Mutating a minibinder against protein Rrf2

The target is protein Rrf2 from Thermodesulfobacteriota: MKLSTRSRYGVRLILDLALHGHEGPVRLGVVAQRQGIGIKYLEQIIIPLKKANYVASVRGPKGGHMLTRPSEEITVGEIVKLMEGGLRLTRCINYPGECQRSDQCVTRILWKEATEAIHERLDSITFKELMNRSSSWDTPKACGLESEKP

The starting binder is: GDEDEDEDIMMMLLLLLVYFEKARKAGDKEGVERIKRYFEAFKAKHGDRLREMFEFFEFLLSVD

Here is the predicted structure of the unmutated complex.
């Protein structure tokens, strides 16, 4: 069980803009450096965020990227859903017809309930709440949002 | 085998998550704290296995 790479990086990109956007637009290269994420990968994931109007670009020498909404109005669950990577638990939950063992019915119900609980939890977490915990997040591996190498 | 142990650990983590969410939604602060304590003990015993899953679960528990 884990978030996809796209979902994790999407969350970390939004969080970085929330933390540092009060000083004006943030350059994507600066986000890449702070987060330890490849700049080319961030360029890929910012596109759907801009299309969905979570991020706006500002041109010019002081340009960069900024949030279009307050951090308290954006949930982790929204970003995870937008990134299309979602949460993957088992094949049985995502593809019910592929489970053929009789004892898997009870296990499948638990996996389904756990998946729903995770989504409900992510939908209840705003980026303002993540910002309040960011000092404990200076080490990403402790929060389950650790980056994967490209 | 190791795959069987990982499945058992994963099933326990899923059960903990389901009960955590039920306690959290019900406002059962004592229940939430019991589940957090169980999780920490479980992590201490098994946390070298399924590290990403333990880290993700820890994040879900810690954002309160």
């Amino acid at each position: 069980m884990k978030l996809s790479t796209r979902s994790r990086y999407g969350v970390r990109l939004i969080l970085d803009l929330a933390l540092h956007g009060h000083e004006g637009p943030v350059r994507l290269g600066v986000v890449a450096q702070r987060q330890g994420i490849g700049i080319k990968y961030l360029e890929q994931i910012i596109i759907p965020l801009k299309k969905a109007n979570y991020v706006a670009s500002v041109r010019g020498p002081k340009g960069g990227h900024m949030l279009t909404r307050p951090s308290e109005e954006i949930t982790v669950g929204e970003i995870v859903k937008l990134m299309e990577g979602g949460l993957r638990l088992t094949r049985c939950i995502n593809y019910p017809g592929e489970c053929q063992r009789s004892d898997q019915c009870v296990t499948r119900i638990l996996w389904k309930e756990a998946t729903e609980a995770i989504h409900e939890r992510l939908d209840s977490i705003t980026f303002k709440e993540l910002m309040n915990r960011s000092s404990s997040w200076d080490t990403p591996k402790a929060c389950g949002l650790e980056s994967e190498k490209p | 085998g190791d795959e069987d142990e990982d499945e058992d650990i994963m099933m326990m983590l899923l059960l903990l998550l389901v009960y955590f969410e039920k306690a959290r939604k019900a406002g059962d602060k004592e229940g939430v704290e019991r589940i957090k304590r169980y999780f920490e003990a479980f992590k201490a015993k098994h946390g070298d296995r399924l590290r990403e899953m333990f880290e993700f679960f820890e994040f879900l528990l810690s954002v309160d």

Every structure and binding effect described here is predicted by computation, not measured.

Characterise the binding of a candidate with the binder mutations leucine 14 to isoleucine, leucine 60 to glutamine and serine 62 to tyrosine.

Prediction: Impaired binding. In the parent sequence, Leu14 lies against target Met1, Leu110, Trp111 and Ala114, Leu60 meets target Ile118, Arg121 and Leu122, and Ser62 hydrogen-bonds to target Arg133. The candidate has no reliable pose, and no single mutation can be blamed.

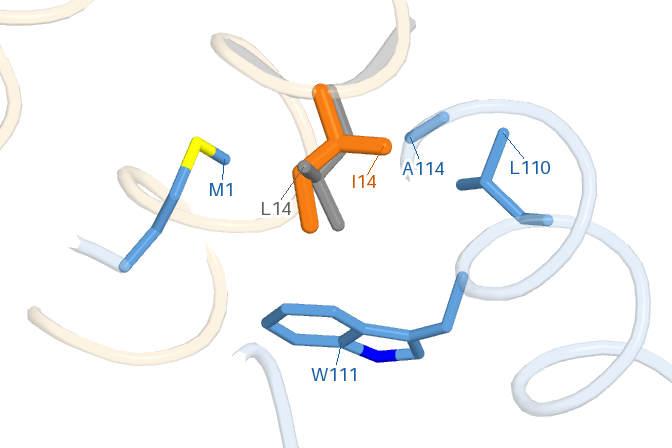
Leucine 14 to isoleucine, overlaid on the parent's pose near Met1, Leu110, Trp111 and Ala114, with the old side chain gray, the new one orange and target residues blue. Throughout, dashed lines are the polar contacts of just the one model drawn; some don't hold up in repeat predictions, and the text doesn't count them.

How do leucine 14 to glutamate, glutamate 55 to lysine and serine 62 to asparagine alter recognition of the target?

Prediction: Recognition worsens, and the pose is uncertain. Glu55 only grazed target Lys141. A charge in Leu14's hydrophobic surroundings or disturbance of Ser62's hydrogen bonds could be responsible.

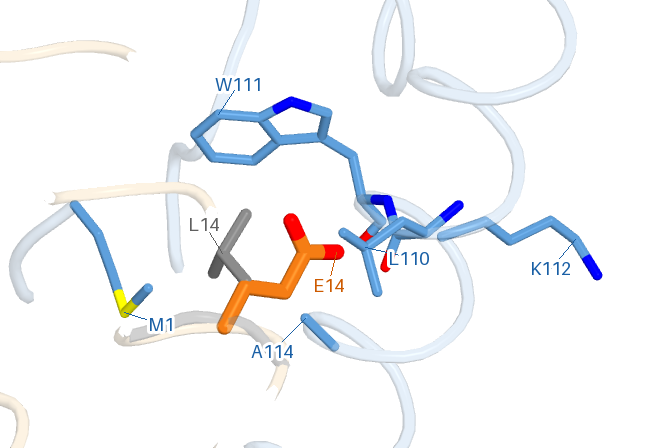
Leucine 14 to glutamate, overlaid on the parent's pose near target Met1, Leu110, Trp111 and Ala114.

Rate leucine 17 to isoleucine as a modification to binding.

Prediction: Highly beneficial, most likely. This first-helix residue keeps its contact with target Ile118 and adds Ala114. Binder Phe57 also reaches Ile118, and binder Glu21 settles against target Glu120. Branching nearer the backbone probably fits the target helix more snugly. This candidate becomes the parent sequence.

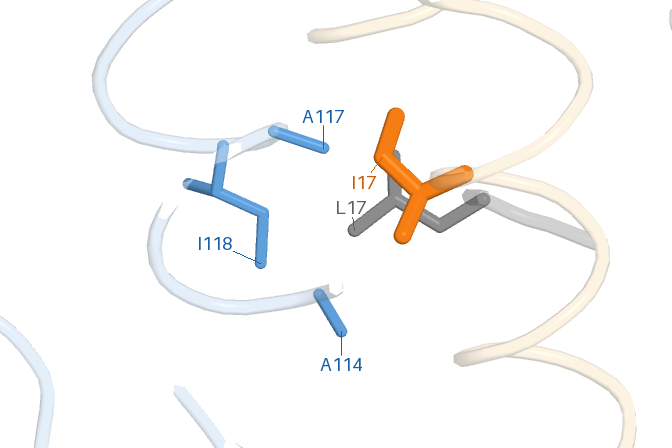
Leucine 17 to isoleucine, with target Ala114, Ala117 and Ile118.

With leucine 61 to alanine, would the binder hold the target more firmly?

Prediction: No, far less firmly, and without a dependable pose. Leu61, in the third helix, only brushed target Arg121, so its contacts do not explain the loss. It may support the binder's own fold.

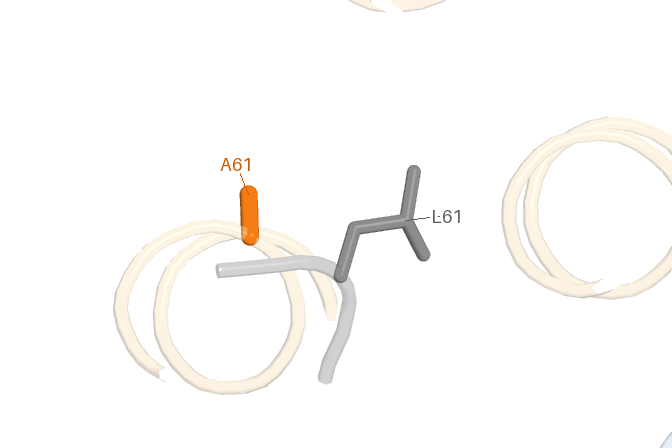
Leucine 61 to alanine, with no target residue near enough to draw.

Characterise the binding outcome of leucine 14 to tyrosine, arginine 24 to histidine and glutamate 55 to aspartate.

Prediction: Greatly impaired binding. Tyr14 keeps leucine's partners and hydrogen-bonds to the backbone of target Met1, His24 largely withdraws from target Arg121, and Asp55 has no lasting contact. Binder Glu21 gains a salt bridge to Arg121, but binder Met10, Phe57 and Leu60 lose packing against target Trp111, Ile118 and Arg121, respectively. New polar bonds apparently fail to compensate.

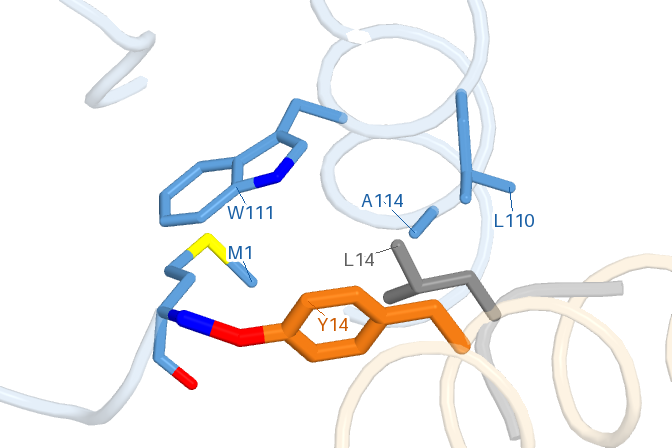
Leucine 14 to tyrosine, with target Met1, Leu110, Trp111 and Ala114.

How does leucine 14 to histidine alter recognition?

Prediction: Recognition worsens sharply. His14 retains target Leu110 and Ala114 but loses Met1 and Trp111, while binder Met10, Phe56 and Phe57 also shed contacts. This hydrophobic patch seems to suit leucine's shape and nonpolar character better than a polar ring.

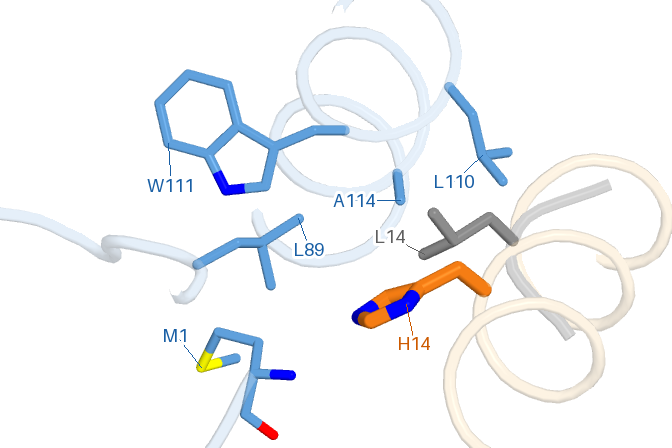
Leucine 14 to histidine, with target Met1, Leu110, Trp111 and Ala114.

Rate glutamate 21 to histidine.

Prediction: Harmful, most likely. His21 replaces a like-charge pairing with target Glu120 by a hydrogen bond, but loses contact with target Arg121, and binder Lys25 loses its salt bridge to Glu120. Those losses plausibly outweigh the gain.

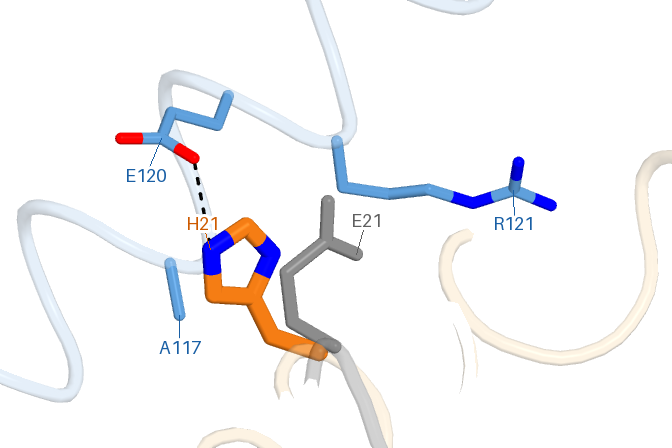
Glutamate 21 to histidine, with target Ala117, Glu120 and Arg121.

Would phenylalanine 56 to isoleucine give a firmer hold?

Prediction: No, a much weaker one, with no trustworthy pose. From the third helix, Phe56 spans target Lys2, Leu3, Leu87 and Ile118. Isoleucine is hydrophobic too, but probably cannot fill the ring's space.

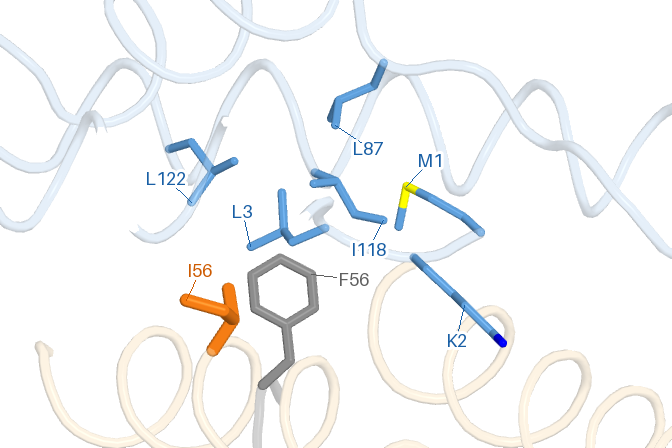
Phenylalanine 56 to isoleucine, with target Lys2, Leu3, Leu87 and Ile118.

Characterise the binding outcome of leucine 60 to alanine.

Prediction: Severely impaired binding, with the pose unresolved. Leu60 nestles among target Ile118, Arg121 and Leu122. Alanine could still supply its backbone hydrogen bond to Arg121, so the missing hydrophobic bulk is the likelier cause.

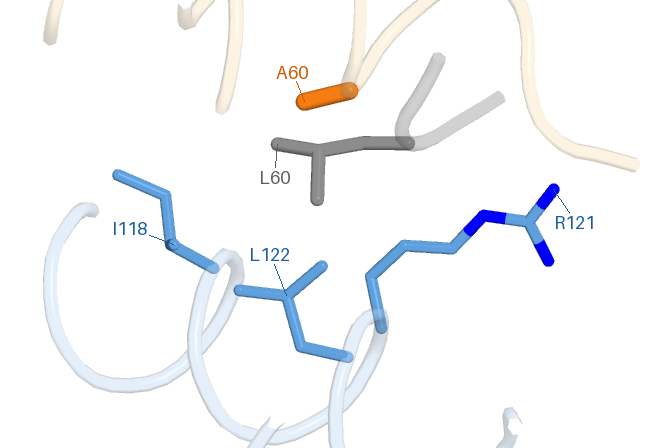
Leucine 60 to alanine, with target Ile118, Arg121 and Leu122.

How does glutamate 55 to arginine alter recognition?

Prediction: Recognition is essentially unchanged. Glu55 has no stable partner, and arginine merely skims target Ala142, Cys143 and Gly144, so charge here seems to matter little. The mutation is not kept.

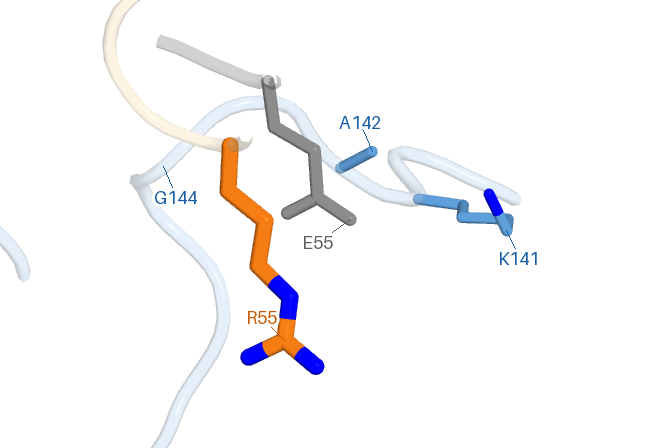
Glutamate 55 to arginine, with target Lys141, Ala142 and Gly144.

Rate methionine 53 to leucine.

Prediction: Harmful, most likely. Leu53 sits more fully against target Met1 than methionine did, but binder Phe57 loses target Ile118. The branched side chain may shift the third helix's packing.

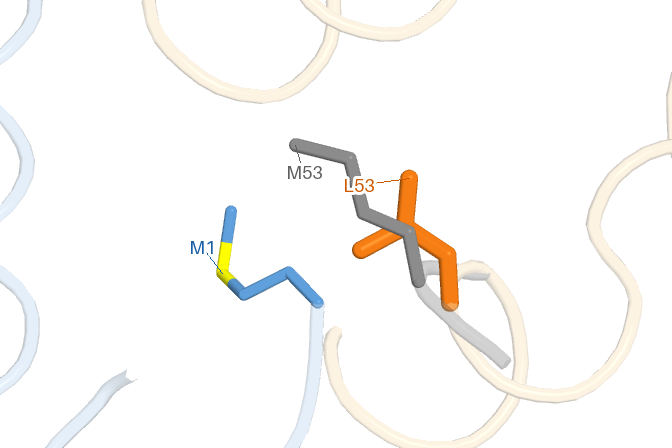
Methionine 53 to leucine, with target Met1.

With methionine 10 to glutamate, phenylalanine 20 to tyrosine and phenylalanine 57 to methionine, would the binder hold on more firmly?

Prediction: No, about as firmly as before. Glu10 stays against target Trp111 and hydrogen-bonds to the backbone of target Met1. Tyr20 keeps its packing with target Arg121 and adds a hydrogen bond, while Met57 trades target Ile118 for Met1. Gains and losses may cancel, and the parent sequence stands.

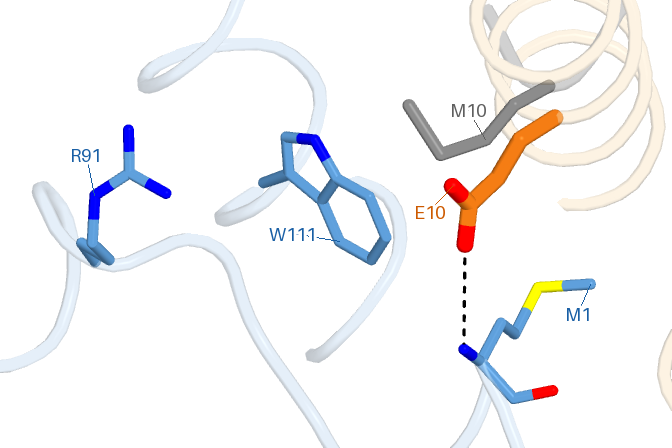
Methionine 10 to glutamate, with target Met1, Arg91 and Trp111.

Characterise the binding outcome of methionine 11 to threonine, leucine 14 to isoleucine and glutamate 21 to valine.

Prediction: Impaired binding. Thr11 loses target Thr107 and most of its contact with Leu110, Ile14 loses target Met1, and Val21 keeps only target Ala117. Binder Ile17 slips off target Ala114, and binder Phe20 and Arg24 off Arg121. Together, these side chains with less reach seem to loosen the first helix's fit.

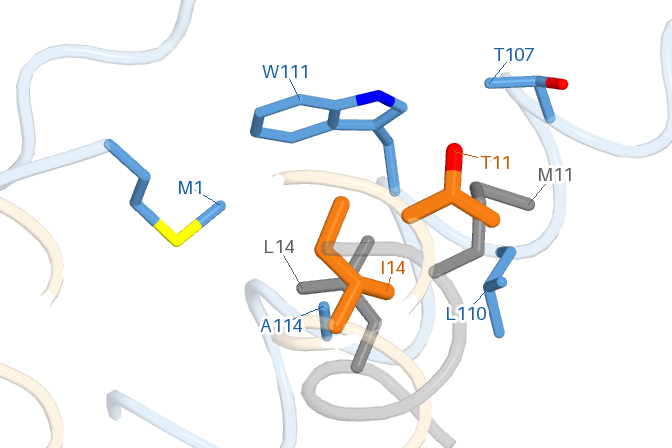
Leucine 14 to isoleucine and methionine 11 to threonine, with target Met1, Thr107, Leu110, Trp111 and Ala114.

How does phenylalanine 20 to asparagine alter recognition?

Prediction: Recognition worsens greatly. Phe20 rests on target Arg121, whereas asparagine finds no partner, and binder Glu21 loses Arg121 too. An aromatic ring probably suits arginine's long chain and flat charged end, consistent with the earlier tolerance of tyrosine.

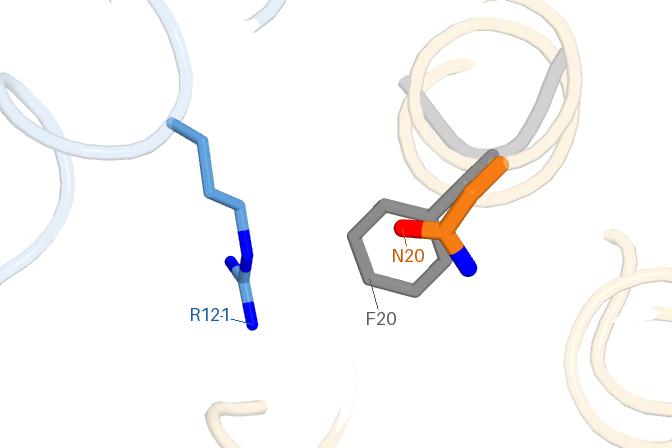
Phenylalanine 20 to asparagine, with target Arg121.

Rate lysine 36 to arginine, valine 63 to phenylalanine and glutamate's shorter relative, aspartate 64, to glutamine.

Prediction: Beneficial, most likely. In the binder's tail, Phe63 keeps valine's contacts with target Arg121, Ile125, Glu129 and Arg133 and adds Leu130. Gln64 replaces glancing contacts with a backbone hydrogen bond to Arg121, while binder Phe59 exchanges target Ile125 and Trp137 for Cys143. Arg36, in the second helix, brings a like charge near Arg121. A better-seated tail may explain the gain, but no mutation is isolated. All three pass into the parent sequence.

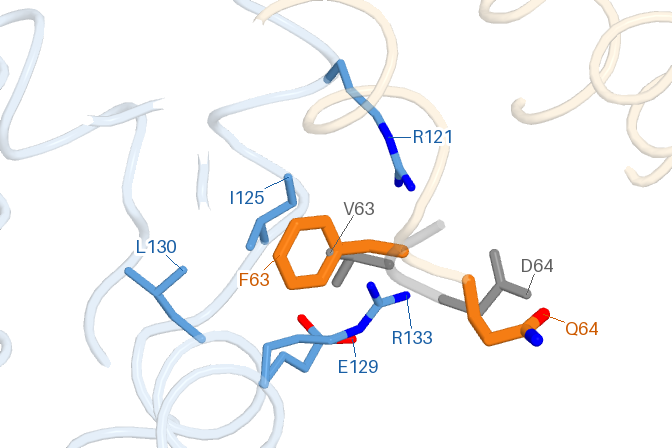
Valine 63 to phenylalanine and aspartate 64 to glutamine, with target Arg121, Ile125, Glu129, Leu130 and Arg133.

Would glutamate 33 to arginine, glutamate 40 to leucine and glutamate 58 to threonine give a firmer hold?

Prediction: No, much the same hold. None of these second- and third-helix positions engages the target consistently before or after, which probably explains the tolerance. The parent sequence stays.

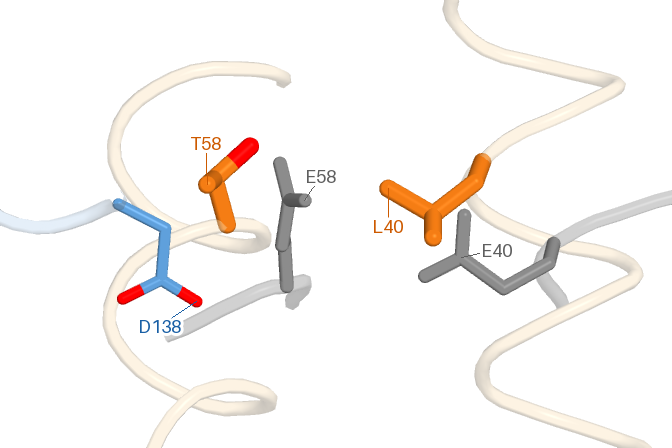
Glutamate 58 to threonine and glutamate 40 to leucine, with target Asp138.

Characterise the binding outcome of glutamate 3 to alanine, methionine 11 to isoleucine and phenylalanine 63 to aspartate.

Prediction: Roughly unchanged binding. Position 3 stays clear of the target, Ile11 only grazes target Leu110, and Asp63 only grazes target Arg133. Binder Ser62 and Gln64 lose hydrogen bonds, but binder Met10, Ile17 and Phe59 gain target Ile93, Ala117 and Ile125, respectively. This repacking may compensate, so Phe63 appears dispensable in this combination. The mutations are not kept.

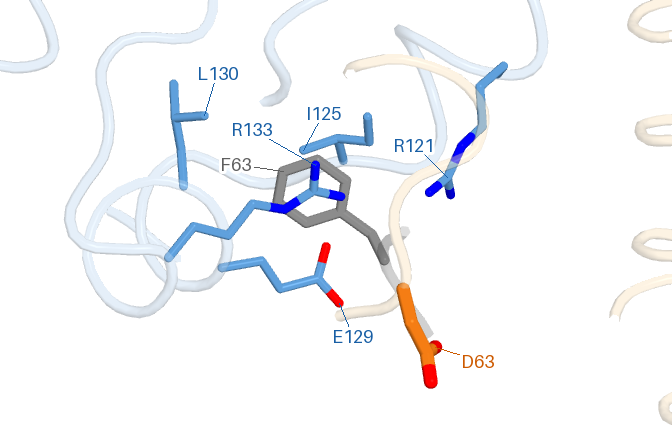
Phenylalanine 63 to aspartate, with target Arg121, Ile125, Glu129, Leu130 and Arg133.

The best design carries Ile17, Arg36, Phe63 and Gln64. It has a confidently modelled interface and is predicted to bind far better than the starting binder.

Its sequence is: GDEDEDEDIMMMLLLLIVYFEKARKAGDKEGVERIRRYFEAFKAKHGDRLREMFEFFEFLLSFQ

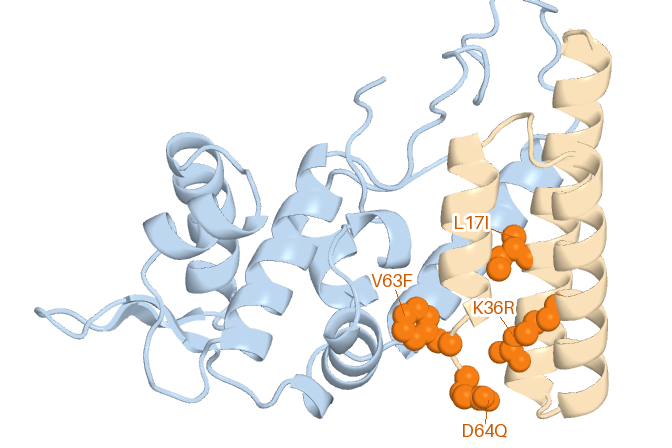
The final complex, with the target pale blue, the binder pale orange and side chains that differ from the start as orange spheres.

For this target, the predictions favor closely fitted hydrophobic side chains from the binder's first and third helices. They favor leucine at 14 against target Met1, Leu110, Trp111 and Ala114, isoleucine at 17 against Ala114 and Ile118, a large aromatic ring at 56 by Leu3, Leu87 and Ile118, and leucine at 60 by Ile118 and Leu122. Leu61 and Met53 are also worth keeping, despite their light contact.

Around target Arg121 and Glu120, the predictions favor an aromatic residue at binder position 20 and glutamate at 21, with Lys25's salt bridge intact. Arg36, Phe63 and Gln64 are favored as a set, while positions 3, 33, 40, 55 and 58 appear permissive. The changes to avoid are shrinking binder residues 20, 56, 60 or 61, placing polar groups at 14, and giving up snug packing for an extra hydrogen bond.